Side-chain changes in a nanobody designed against an NfeD-like protein

The target is an NfeD-like C-terminal domain-containing protein from Actinomycetes: MARDASAVGRVGELVHPTRGADGPGEVKVRIRGASEIYLAWSEEPLPAGTAVLVVESRGARTVDVVPWSSPLPD

The starting binder is a nanobody (VHH): QWQLVESGGGLVQAGGSLRLSCTASGFTFSTYLMGWYRQTAGNEREWVAFIDIGGNTAYADSVKGRFTISRDNAKNTVYLQMNSLKPEDTAVYYCAARSDDEDEFSWGQGTPVTVSS

Computed backbone of the complex, before any changes:
């Protein structure tokens, strides 16, 4: 659905790991001061705590993510 | 008022290179996430690359190692250097921009790229 597009292009953090093609994880993304949680798919498995960038929306609060290698400030 | 304008598309032979540009006007470019998407006929638009305000980049698996996104904040321009082009890279390429405060991307009009064998 188009409403999940608000997450696209934002950095979030995985709160549950992804399993590549075998299953989604969950990503927490901050949107206008609120935290939102989406189901997250990635090409390779990624552990919880990984910083990720949302690159696409699949609708139904489900997004595609990639690892985001930018270090946190400090 | 601000706009995104893509350029640099055209016809190129497989194995060749093109450099796409997207220039923003009317606002402070340096606070925007910039990206490229592409769309082939009959398909949904697909993500190609992003570059954030700090210059960190990400690429779709299909273009990694062949495409490079970069930005020049002084010129309000983002670039997509496309090397080793394949016929499956044929698409209309769209520039996309979003600030942290916005809910939706702003889009350019698209620049067509055709890669012939």

The site centers on the target's strand residues G9, L53, V55, E56 and V66, covered by binder L33, W47 and F50. To one side, CDR2 meets the target loop carrying W68 and S70. To the other, an acidic CDR3 reaches target V8, R10 and R32. Numbering runs sequentially along each chain and follows no antibody scheme.

All structures and binding outcomes here are computed, and none has been measured. Each design is built on the best so far, called the reference, and compared with it.

Design 1. For the N56S, R98K and S99T variant, the predicted interface is better, and it becomes the reference. Binder S56 keeps asparagine's contact with target W68 and its hydrogen bond to S70. Binder K98 still bonds to the target backbone at V8 but no longer at G9, while position 99 makes no lasting contact before or after. Binder Y32 and D52 gain contacts with target P73 and L72, respectively. This comparison cannot credit any one substitution.

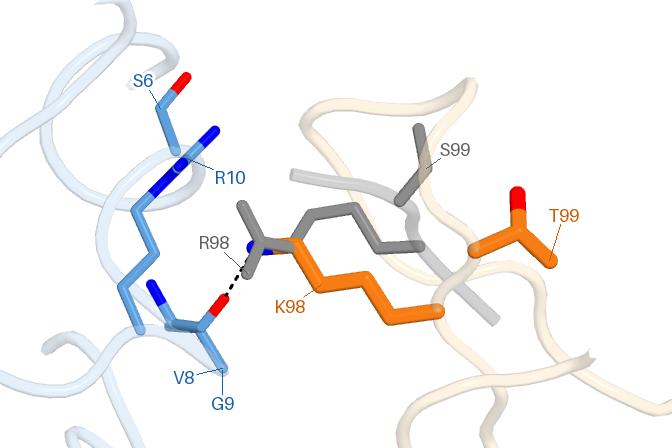
R98K and S99T near target S6, V8, G9 and R10, with old side chains gray, new ones orange and target residues blue. Dashes in these pictures mark polar contacts in a single prediction; the description keeps to bonds found in a majority of the models.

Design 2. Looking at Y32H, the computed verdict on binding is unfavorable. In CDR1, tyrosine lies against target P73, whereas histidine finds no steady partner. Aromatic rings stack well on proline, and the smaller, more polar imidazole probably does this less effectively.

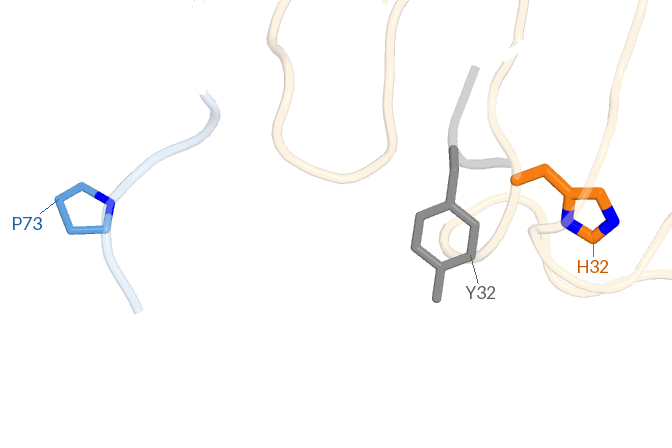
Y32H beside target P73.

Design 3. Next to the reference, the D103Q variant is predicted to bind about equally well, and it is not kept. The CDR3 aspartate forms salt bridges with target R10 and R32, and the neutral glutamine gives them up. They apparently contribute little on balance, perhaps because water competes for the charges.

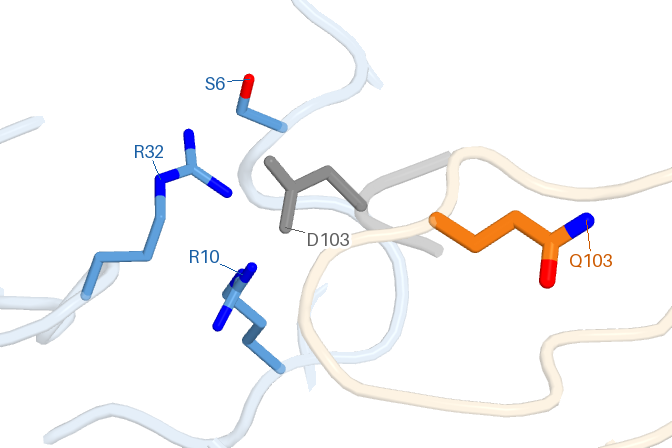
D103Q with target S6, R10 and R32.

Design 4. For K98R, the modelled interface improves, giving a new reference. The restored CDR3 arginine hydrogen-bonds to the target backbone at G9 instead of V8 and lies along G9 and R10. Either side chain puts positive charge near target R10, so the advantage probably comes from the broad, flat guanidinium group. The gain in design 1 therefore seems to belong to N56S, S99T or both, which are retained.

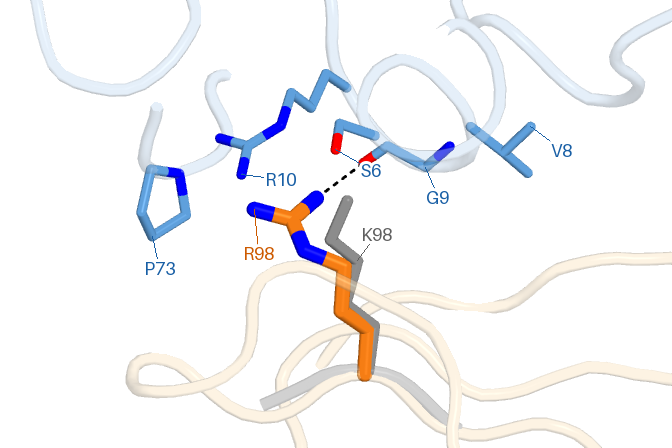
K98R among target V8, G9, R10 and P73.

Design 5. Taking F50M, E104A and F105R together, the binding prediction is strongly unfavorable. In the reference, binder F50 covers target L53 and V55, binder F105 meets target V8 and G9, and binder E104 has no stable partner. The variant cannot be placed reliably on the target. Removing aromatic rings from nonpolar patches is a plausible cause, but the effects cannot be separated.

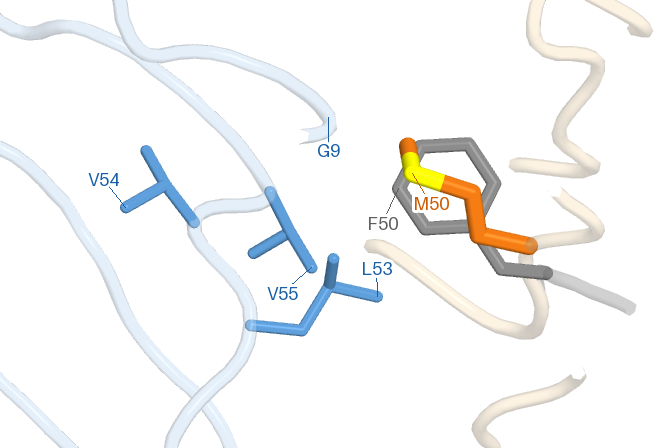
F50M with target G9, L53, V54 and V55.

Design 6. Against the reference, F50Q is expected to bind far worse. Again no trustworthy complex emerges, and this time a single CDR2 substitution is enough. A polar amide is presumably a poor replacement for a phenyl ring over the hydrocarbon side chains of target L53 and V55.

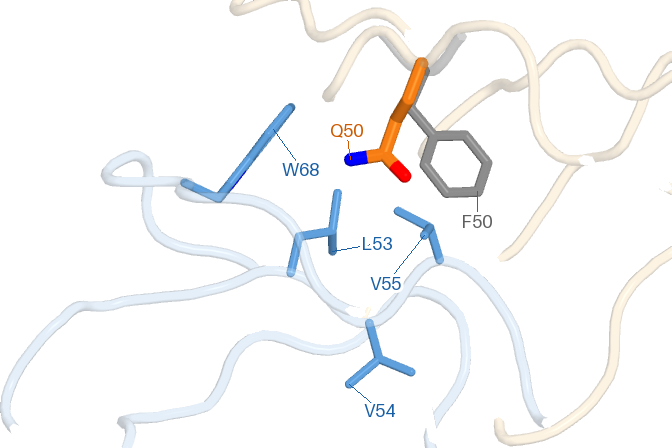
The F50Q variant laid onto the reference pose, with target L53, V54, V55 and W68.

Design 7. For the R98G variant, predicted binding is weaker. Glycine loses arginine's hydrogen bond to target G9 and its contact with R10. Those interactions seem to be worth more than relief from the nearby like charge, and glycine may also loosen CDR3.

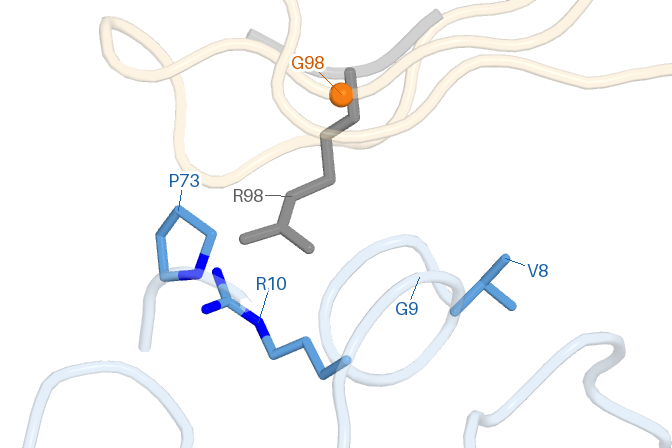
R98G near target V8, G9, R10 and P73.

Design 8. With L33F, the computed verdict is strongly unfavorable. The CDR1 leucine sits against target G9, which phenylalanine only grazes despite its size. Binder Y32 also leaves target P73, and binder S56 loses its hydrogen bond to target S70. The ring probably fits badly enough to disturb its surroundings.

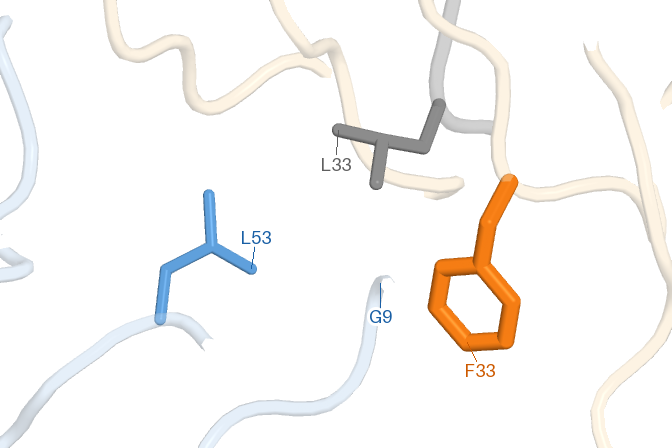
L33F beside target G9 and L53.

Design 9. Compared with the reference, L33Y is predicted to bind far worse. Tyrosine does keep contact with target G9, but binder Y32 and F50 part from target P73 and V55, respectively. Both aromatic replacements cost contacts elsewhere, which suggests a space sized for leucine.

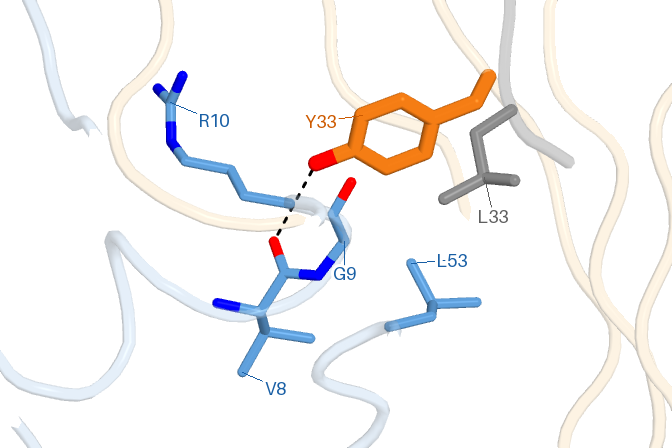
L33Y with target V8, G9, R10 and L53.

Design 10. For S56G, the modelled interface is poorer. The CDR2 serine touches target W68 and hydrogen-bonds to S70, while glycine hardly reaches either. Even this small side chain appears to do useful work.

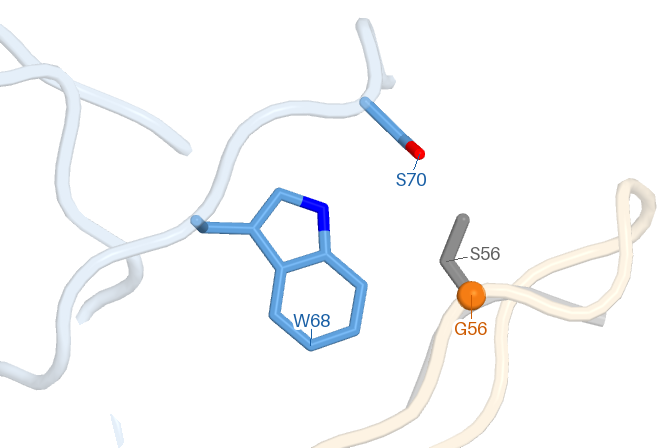
S56G beside target W68 and S70.

Design 11. Looking at F50Y, D52Y and R98K together, the binding prediction is strongly unfavorable. With no dependable pose, the new contacts are unknown. The substitutions add a hydroxyl near target L53 and V55, put a bulky ring where aspartate meets target W68 and L72, and bring back the less favored lysine near target G9. Crowding around CDR2 is plausible, though no single cause is isolated.

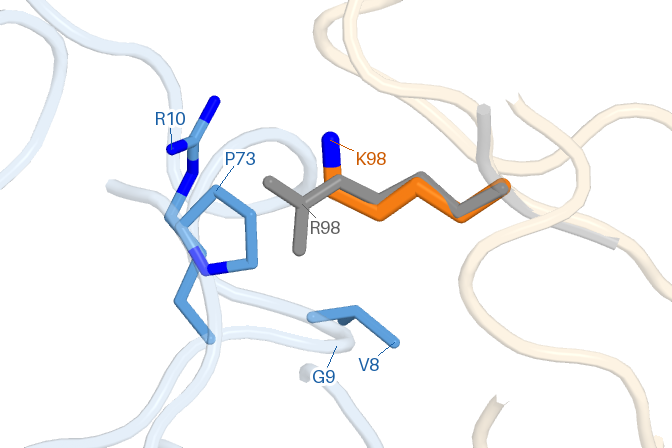
R98K in the variant laid onto the reference pose, with target V8, G9, R10 and P73.

Design 12. Next to the reference, S56Q is expected to bind worse. Glutamine still touches target W68, but its hydrogen bond goes to the backbone of S69 instead of to S70, and binder Y32 loses target P73. Together with the glycine result, this suggests that a short polar side chain best spans the gap.

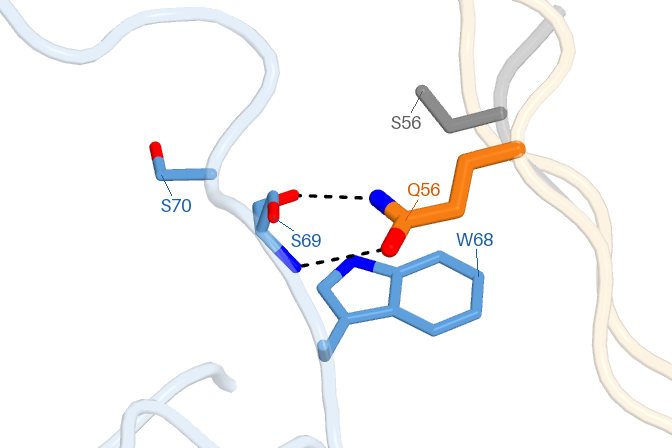
S56Q with target W68, S69 and S70.

Design 13. For the T57G variant, computed binding is weaker. Both residues merely brush target W68, yet neighboring binder S56 loses its contact with that ring. The β-branched threonine may act indirectly, holding CDR2 in shape.

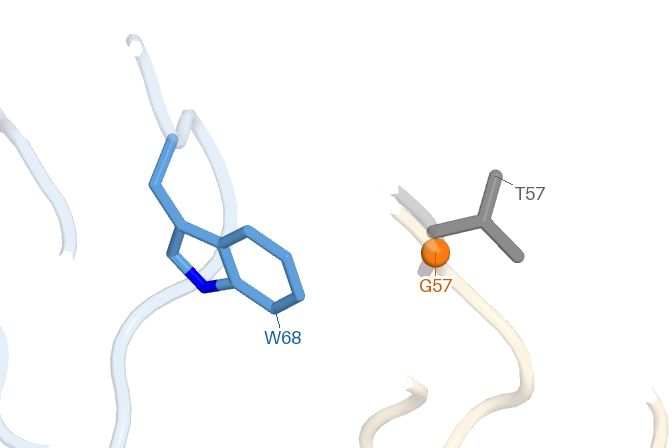
T57G near target W68.

Design 14. With A58L, the predicted verdict is strongly unfavorable. The alanine methyl in CDR2 rests directly on target W68, and the leucine variant yields no credible binding arrangement. Most likely there is no room for the larger side chain.

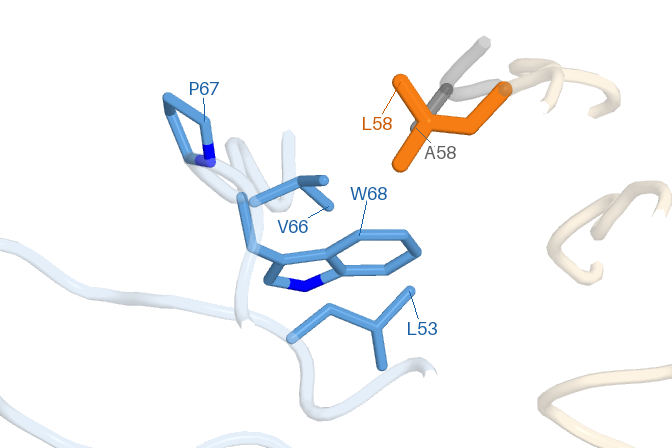
A58L among target L53, V66, P67 and W68.

Design 15. Relative to the reference, T57Y is predicted to bind far worse. Where threonine only skims target W68, tyrosine lies against S69 and makes a main-chain hydrogen bond with it. However, the binder shifts, its Y32 leaves target P73, and its E44 approaches the like charge of target E56. The local gain seems to come at the expense of the overall fit.

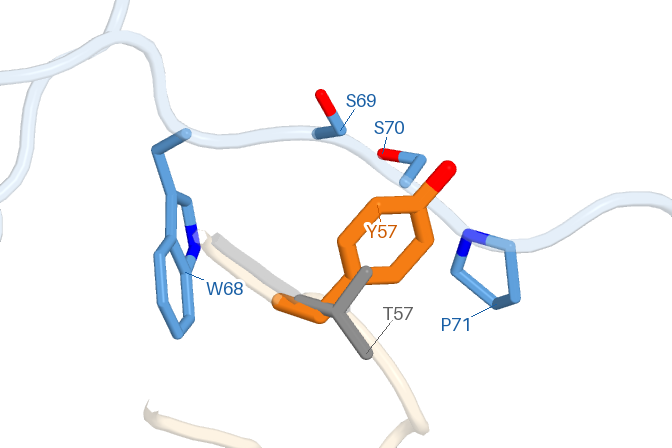
T57Y with the old binder laid onto the new pose, beside target W68, S69, S70 and P71.

Design 16. For F50I, the modelled interface is much poorer. Isoleucine touches target L53 and V55, as phenylalanine does, so the contacts do not explain the drop. Hydrophobicity alone appears insufficient, and the ring's flat shape may matter.

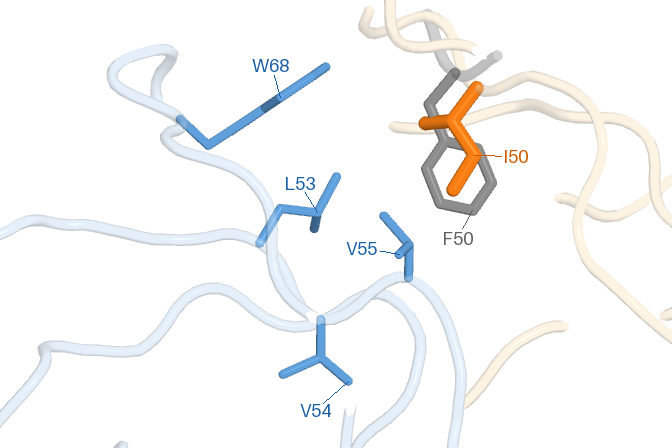
F50I with target L53, V54, V55 and W68.

Design 17. Looking at F105L, the binding prediction is strongly favorable, and the substitution is kept. The CDR3 leucine stays on target V8 but gives up G9. Binder E104 now forms a salt bridge with target R3 and touches A5, while binder D103 gains a backbone hydrogen bond to target R10. The smaller side chain probably lets the loop settle where its neighbors can engage.

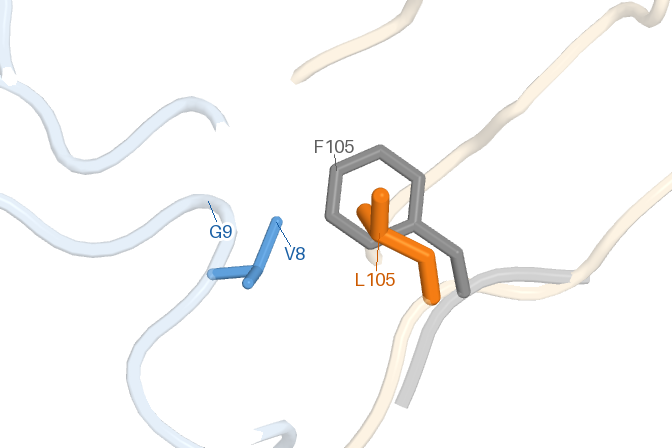
F105L beside target V8 and G9.

The best overall is design 17, which carries N56S, S99T and F105L and is predicted to bind far better than the start: QWQLVESGGGLVQAGGSLRLSCTASGFTFSTYLMGWYRQTAGNEREWVAFIDIGGSTAYADSVKGRFTISRDNAKNTVYLQMNSLKPEDTAVYYCAARTDDEDELSWGQGTPVTVSS

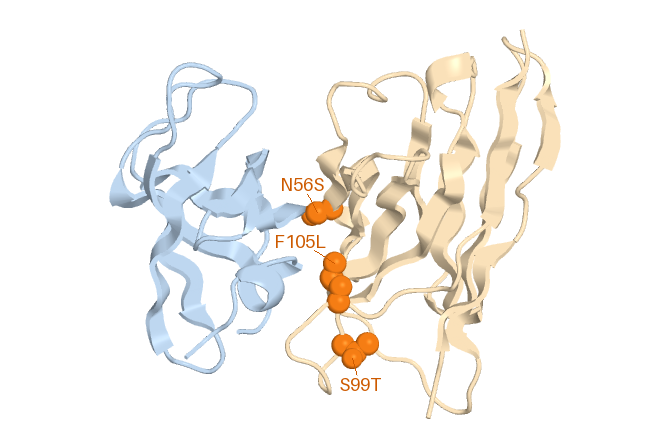
The final complex, with the target pale blue, the binder pale orange and side chains that differ from the start as orange spheres.

The predictions favor a closely fitted nonpolar center on the binder, with leucine at 33 and phenylalanine at 50 over target G9, L53 and V55. Binder framework residues Y37 and W47 also engage target V55 and E56, though neither is varied. Facing target W68 and S70, the preferred CDR2 has a short polar serine at 56, threonine at 57 and a small alanine at 58. Binder Y32 is favored against target P73. In CDR3, the predictions prefer arginine at 98 for the target backbone and leucine at 105 on target V8, with binder E104 reaching target R3. The charge at binder 103 appears dispensable in the one setting tried.

The same predictions argue against aromatic rings at binder positions 33 and 57, histidine at 32, glutamine or isoleucine at 50, long side chains at 56 or 58, and glycine at 56, 57 or 98. In these models, fit matters more than bulk, and a new contact may be worth little if it unsettles the rest of the interface.